# Side-chain substitutions in a nanobody against a Bacillales tRNA methyltransferase

Target, a Bacillales tRNA methyltransferase (possibly one domain): MKIFENIINHKVSTITTEELLKYAKQFQISINQTQAKQIANYLRGKQVNIFQDSERSKIIKEIAKIAGPDTAREVNKLFMQFTK

Starting nanobody, numbered sequentially: QVQLVESGGGLVQAGGSLRLSCAVSGRTGGIKAIGWFRQAPGKEREFVATIITRVGLLLYADSVKGRFTISRDTAKNMVFLQMNSLKIEDTALYYCAVASRLESRGSSIFDPIDYWGQGTQVTVSS

Modelled complex:
Amino acid sequence: MKIFENIINHKVSTITTEELLKYAKQFQISINQTQAKQIANYLRGKQVNIFQDSERSKIIKEIAKIAGPDTAREVNKLFMQFTK
Amino acid sequence: QVQLVESGGGLVQAGGSLRLSCAVSGRTGGIKAIGWFRQAPGKEREFVATIITRVGLLLYADSVKGRFTISRDTAKNMVFLQMNSLKIEDTALYYCAVASRLESRGSSIFDPIDYWGQGTQVTVSS
């Protein structure tokens, strides 16, 4: 069963602005507070499955709109560590 | 396959501390996540803490954040849960679990396989 996937997906769907900034700092991903708030608002409550390629890609495209393509690329690298 | 054996449970007074251990053996090279879960009588099993091994990400349930710390000694194949400031509601059977990607070697489909230990009881008294 995919219990750890459920844990990760749940964290993504419930992530706060503060948590997102903390993780960005931990992984050296450039995101300011305004961008983090916009990303967290986008993710909150969507019940996304980042382990599905199409759903993951949609999230990455939205991050690129909010925080730029370099930031989106770094987040995608992180997601690939979870999903492969 | 992966085998998990938990230890370190026991009876402790509220406010006290306990350290749980999980010995991990077998084919450990494909482990993607290691975590602790717990189940109190009459309740569903709930997530406590996990390490996502490839990136070193630590995740905690809100109910234990700031009180519990998960850690790993990769050389000894051990995972630990340090539990401080224990509350009566922390009373549960605690399980170690892993997600592994070893399923592909036997012509199986690519889904991860979850492995569970037998559990170790933590009882917090007033």

All structures and binding outcomes here are computed predictions, untested by experiment.

## Ile52 to Val, Arg54 to Lys, Arg105 to Thr, Gly106 to Asp

Do these binder substitutions strengthen, weaken or preserve binding? They are predicted to preserve it, so the starting design remains the reference, the best so far. In CDR2, Val52 keeps isoleucine's hydrophobic contacts with target Ile8 and Phe82, while Lys54 rests against target Gln81. Positions 105 and 106 make no lasting contact.

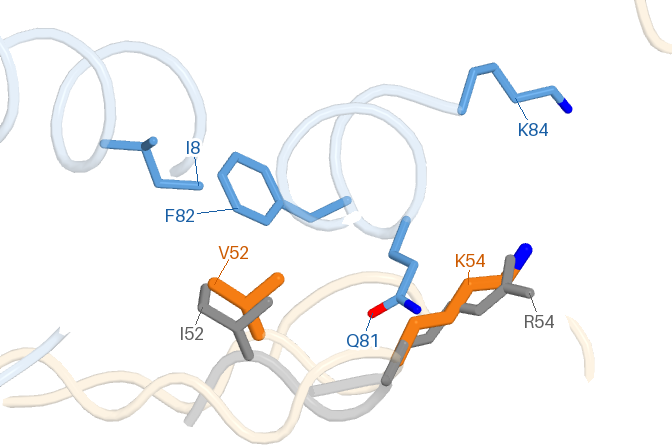
Ile52 to Val and Arg54 to Lys (old gray, new orange), with target Ile8, Gln81 and Phe82 (blue). The close-ups each come from a single predicted structure, whose polar contacts are dashed; the text counts only contacts that most of the models share.

## Leu57 to Asn, Val98 to Ala, Pro112 to Asp, Asp114 to Glu

Could this variant weaken the interaction? Yes, predicted binding falls sharply. No reliable pose emerges, so its contacts are unknown. Polar asparagine plausibly suits target Tyr23, Phe27 and Phe82 less than Leu57 does, though the other substitutions may contribute.

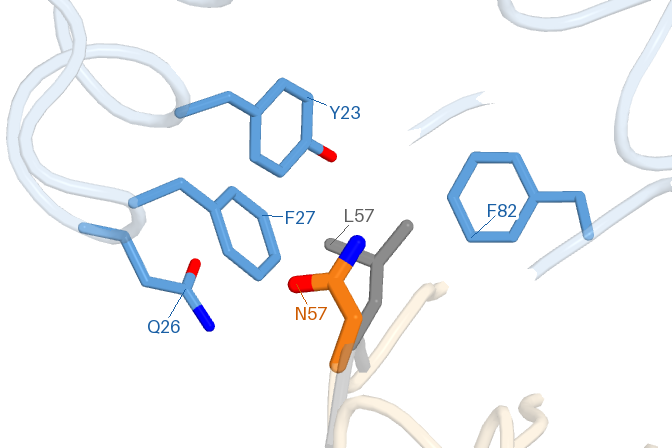
Leu57 to Asn, overlaid on the reference pose, with target Tyr23, Phe27 and Phe82.

## Val55 to Ile, Arg101 to Asp

Which word fits this variant's binding: stronger or weaker? Stronger, by prediction, and it becomes the reference. Ile55 meets the same target residues as valine (Phe27, Leu78, Gln81 and Phe82), and its extra carbon may fill this mostly hydrophobic patch better. Asp101 gives up a faint contact with target Lys84. Neither substitution is tested alone.

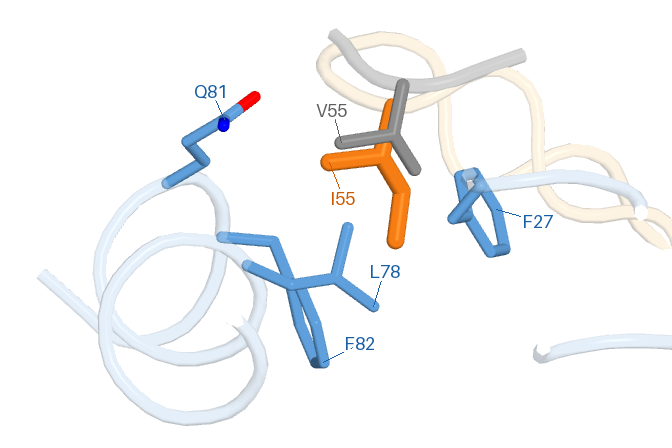
Val55 to Ile, with target Phe27, Leu78, Gln81 and Phe82.

## Ile52 to Ser, Leu57 to Pro, Leu58 to Arg, Leu59 to Met

What is your best estimate of the effect on binding? Much weaker, as modelled, with no dependable pose. Serine removes hydrophobic bulk facing target Ile8 and Phe82, and proline may distort the backbone that presents Leu57 to target Tyr23 and Phe27.

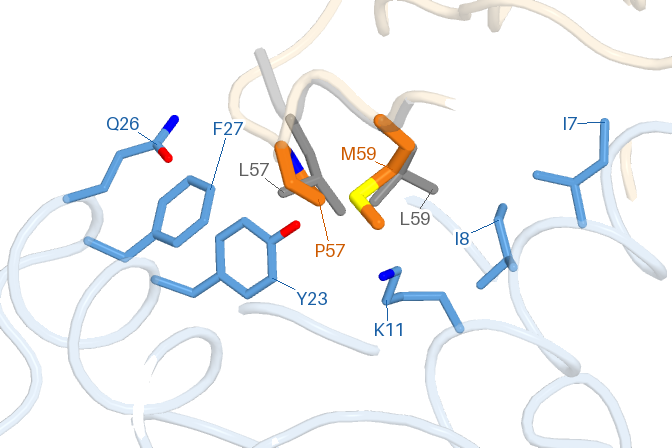
Leu57 to Pro and Leu59 to Met, overlaid on the reference pose, with target Lys11, Tyr23 and Phe27.

## Ala33 to Leu, Ile34 to Phe

Could this CDR1 pair weaken binding? Yes, a large loss is predicted. Leu33 still contacts target Phe4, Phe34 loses isoleucine's slight touch there, and binder Lys32 loses its hydrogen bond to the target's Lys84 backbone. Leucine may be too bulky where alanine already reaches the ring.

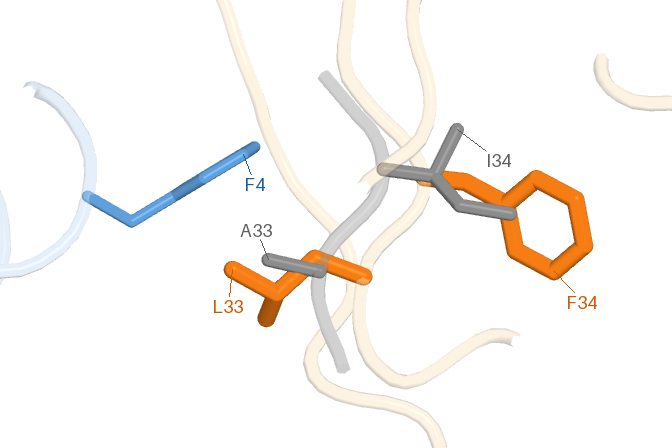
Ala33 to Leu and Ile34 to Phe, with target Phe4.

## Gly35 to Gln, Ile52 to Arg, Arg54 to Asn, Phe110 to His

Is binding stronger or weaker here? Far weaker, by prediction, and the binder cannot be placed reliably. Arg52 would bring a charge against hydrophobic target Ile8 and Phe82, while Gln35 might crowd target Phe4.

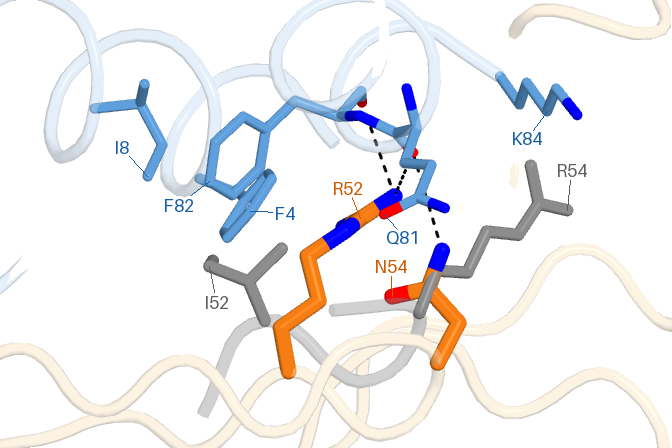
Ile52 to Arg and Arg54 to Asn, with target Ile8, Gln81 and Phe82.

## Ile52 to Pro, Asp114 to Pro

Do two prolines strengthen, weaken or preserve binding? They weaken it greatly in the model, leaving the pose uncertain. Proline restricts the backbone and lacks an amide hydrogen, which could disturb CDR2 beside target Ile8 and Phe82, or CDR3 beside the target's N-terminus.

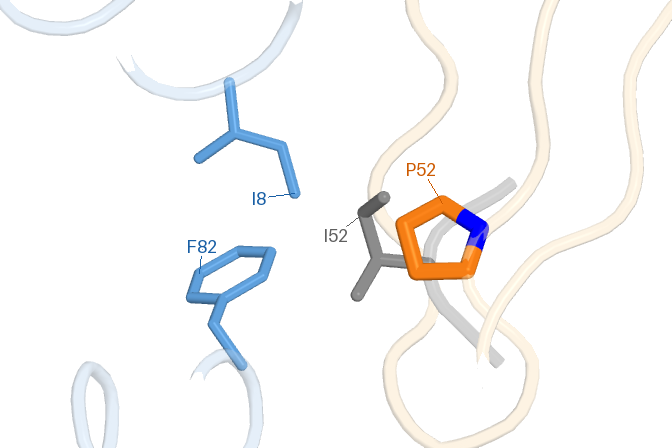
Ile52 to Pro, with target Ile8 and Phe82.

## Ile34 to Phe, Val98 to Leu

Could these larger side chains weaken the interaction? Unlikely; predicted binding stays similar, and the reference stands. Both positions only graze target Phe4, before and after. Phe34 and the loss of binder Lys32's hydrogen bond recur here without evident cost, suggesting that Leu33 causes the earlier drop.

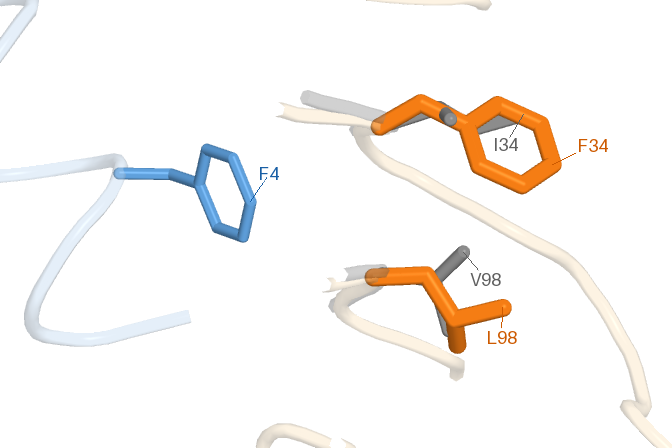
Ile34 to Phe and Val98 to Leu, with target Phe4.

## Ala99 to Gly, Asp101 to Arg

Stronger or weaker binding for this pair? Stronger, as computed, and both substitutions enter the reference. Gly99 gives up most of alanine's contact with target Phe4, while the restored Arg101 reaches target Lys84, which aspartate does not. Either that reach or extra room around the ring could help.

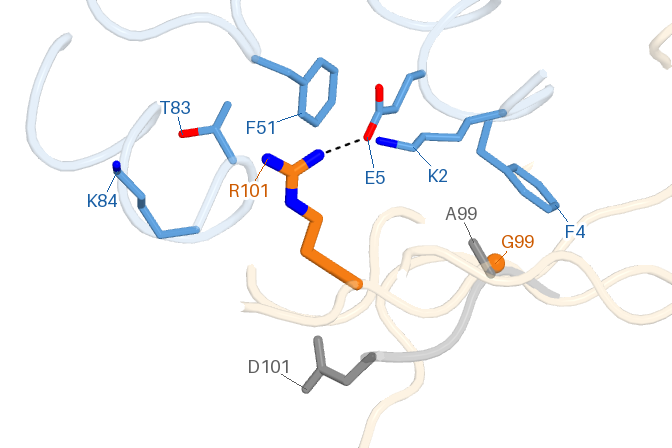
Ala99 to Gly and Asp101 to Arg, the earlier binder overlaid on the variant's pose, with target Phe4 and Lys84.

## Ile55 to Trp, Asp114 to Leu

How would you expect binding to respond? It is predicted to weaken greatly. Trp55 trades target Gln81 for Phe79 and hydrogen-bonds to the target's Leu78 backbone, but binder Leu57 loses target Phe27. Leu114 touches target Ile3 and Phe4, without aspartate's hydrogen bond to the Ile3 backbone. Crowding or that missing bond may outweigh the new contacts.

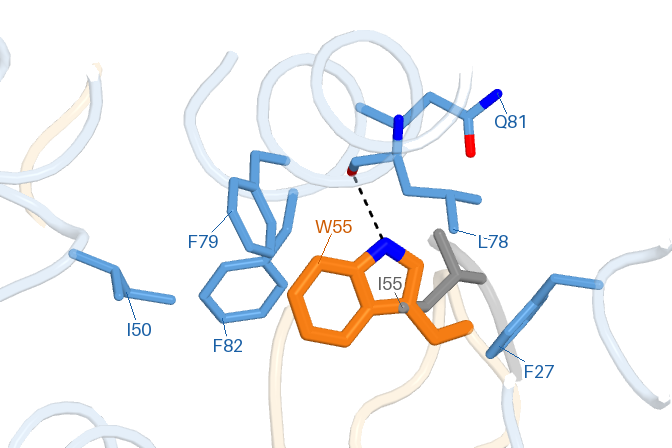
Ile55 to Trp, with target Phe27, Leu78, Phe79 and Phe82.

## Lys32 to Asn, Ile52 to Val, Arg54 to Lys, Ile55 to Val

Could this set weaken binding? Yes, by prediction it does. Val55 no longer reaches target Phe27, and Asn32 exchanges the hydrogen bond to target Lys84 for contact with target Met1. Since the first variant tolerates Val52 and Lys54, positions 32 and 55 are the likelier causes.

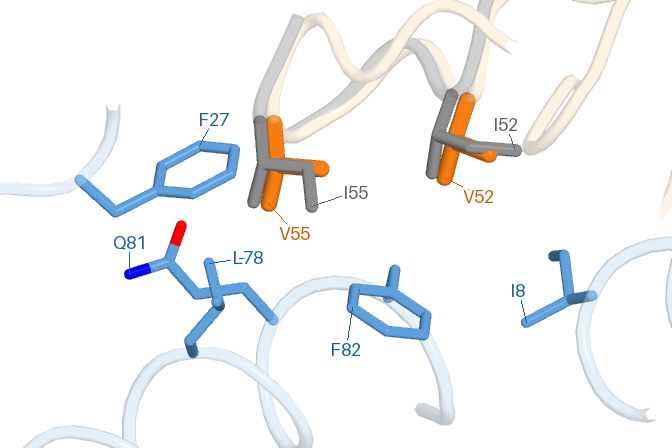
Ile52 to Val and Ile55 to Val, with target Ile8, Phe27 and Phe82.

## Leu57 to Lys, Arg101 to Ile

Pick a word for this variant's binding: stronger or weaker? Much weaker, as modelled, with no trustworthy pose. Lysine would put a charge where leucine lies against target Tyr23 and Phe27, echoing the polar Asn57 variant. Losing Arg101 may also matter.

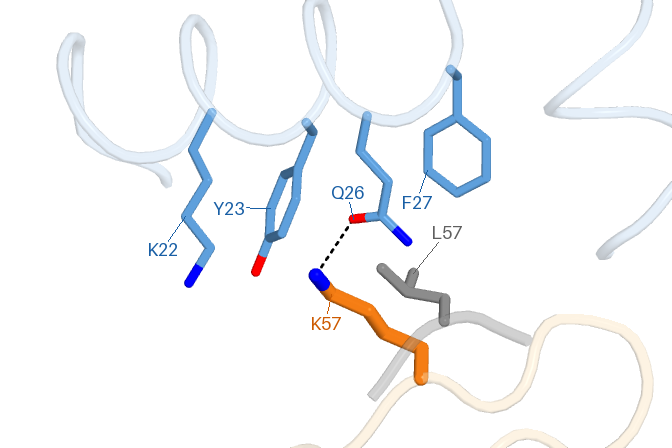
Leu57 to Lys, with target Lys22, Tyr23 and Phe27.

## Lys32 to Leu, Arg54 to Lys, Glu103 to Ala, Ser108 to Gly

Does this set strengthen, weaken or preserve binding? It strengthens predicted binding, and all four substitutions join the reference. Leu32 replaces the hydrogen bond to target Lys84 with hydrophobic contacts to target Phe4, Ile8, Phe51 and Phe82. Binder Arg101 also gains a hydrogen bond to the target's Thr83 backbone. Leu32 is the likeliest contributor, though not isolated: Lys54 only brushes the target, and positions 103 and 108 make no stable contact.

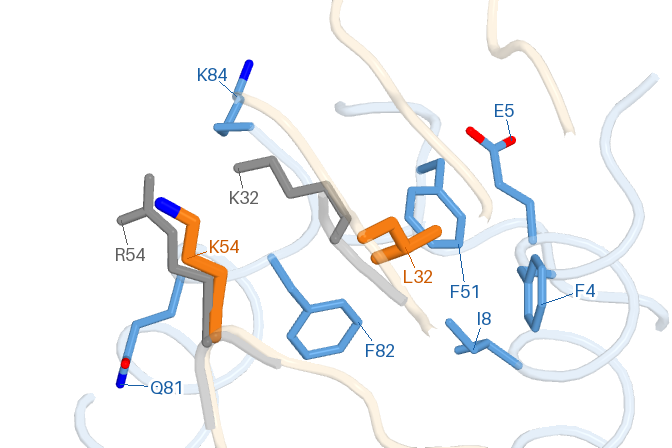
Lys32 to Leu and Arg54 to Lys, with target Phe4, Ile8, Phe51 and Phe82.

## Leu32 to Lys, Ile55 to Val, Gly99 to Ala, Ile109 to Asp

Could these substitutions weaken the interaction? Yes, severely, in the model. Lys32 leaves the hydrophobic cluster for the target's Lys84 backbone. The pose shifts, and despite some new contacts, binder Phe37, Ile52 and Ala97 lose target Ile7, Ile8 and Phe4, respectively. Undoing three retained substitutions probably matters more than Asp109, which lies off the interface.

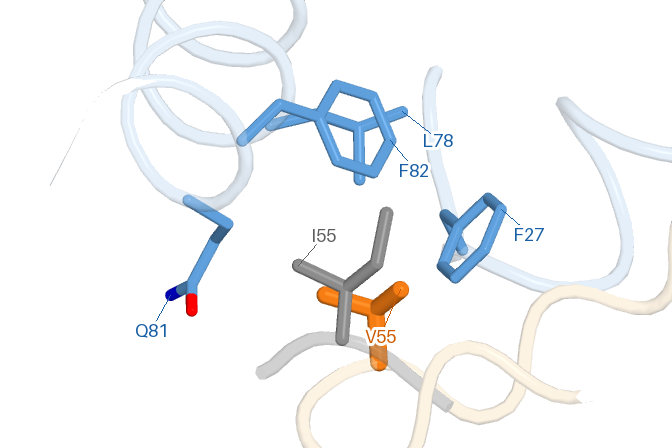
Ile55 to Val, with target Phe27, Leu78, Gln81 and Phe82.

## Gly30 to Ser, Ile109 to Gly

Is binding stronger or weaker? Neither; it is predicted to be about equal, and the reference stays. Neither position holds a target contact before or after, which may explain the tolerance. Binder Arg101 loses target Phe51 without apparent cost.

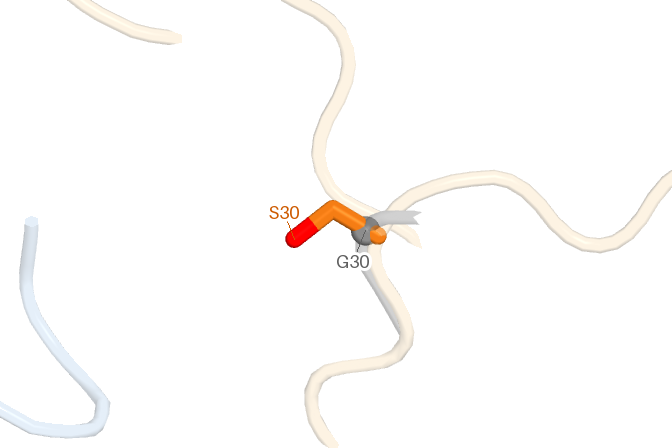
Gly30 to Ser, with no target residue near enough to draw.

## Thr50 to Val, Pro112 to Asn

What is your estimate for this pair? Predicted binding weakens. Val50 keeps threonine's contact with target Phe4, while position 112 moves from target Lys2 and Glu5 to Met1. New hydrogen bonds form elsewhere, but binder Leu32 loses target Phe4, Ile8 and Phe51. Rigid Pro112 may help maintain the arrangement that seats Leu32.

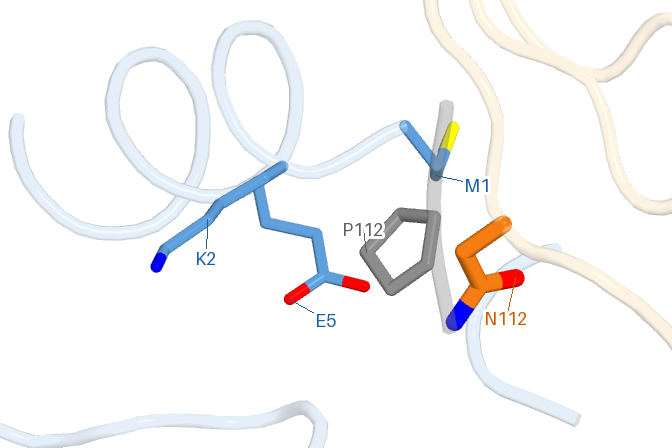
Pro112 to Asn, with target Met1, Lys2 and Glu5.

## Ala33 to Met, Leu58 to Ile, Val98 to Trp, Arg101 to Lys

Could this variant weaken binding? Yes, a steep decline is predicted. Met33 reaches target Ile8 as well as Phe4, perhaps displacing binder Leu32, which loses both along with target Phe51. Lys101 keeps the charge but lacks arginine's salt bridge to target Glu5, contact with Phe51 and hydrogen bond to Thr83. Positions 58 and 98 remain marginal contacts.

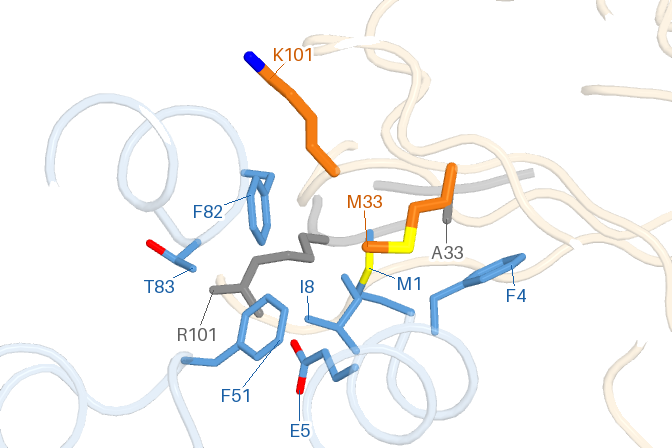
Ala33 to Met and Arg101 to Lys, with target Phe4, Glu5, Ile8 and Phe51.

## What this target wants from a binder

The best design carries Lys32 to Leu, Arg54 to Lys, Val55 to Ile, Ala99 to Gly, Glu103 to Ala and Ser108 to Gly. Its interface is confidently modelled, and its predicted binding is far better than the starting nanobody's.

Final sequence: QVQLVESGGGLVQAGGSLRLSCAVSGRTGGILAIGWFRQAPGKEREFVATIITKIGLLLYADSVKGRFTISRDTAKNMVFLQMNSLKIEDTALYYCAVGSRLASRGSGIFDPIDYWGQGTQVTVSS

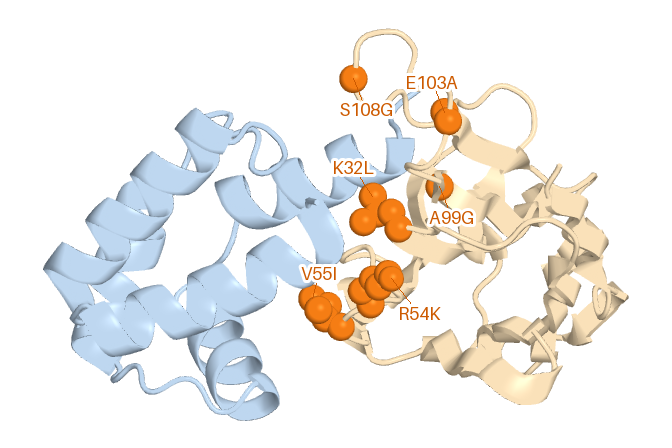
The final complex, target pale blue and binder pale orange, with side chains that differ from the start as orange spheres.

The predictions favor medium-sized aliphatic side chains against the target's hydrophobic face. Binder Leu32 covers target Phe4, Ile8, Phe51 and Phe82, supported by binder Ile52, where valine also appears tolerable. Binder Ile55 and Leu57 cover the patch around target Tyr23, Phe27 and Leu78. The framework aromatics Phe37, Phe47 and Trp116, never varied, together meet target Ile3, Phe4 and Ile7.

Beside target Phe4, the predictions favor small binder residues, Ala33 and Gly99. They also favor keeping Arg101 for its salt bridge and hydrogen bond, and Pro112 and Asp114 along the target's N-terminus.

They disfavor polar, charged or proline residues at binder positions 52 and 57, bulk at 33 and tryptophan at 55. Every variant combines substitutions, so each of these preferences remains an inference.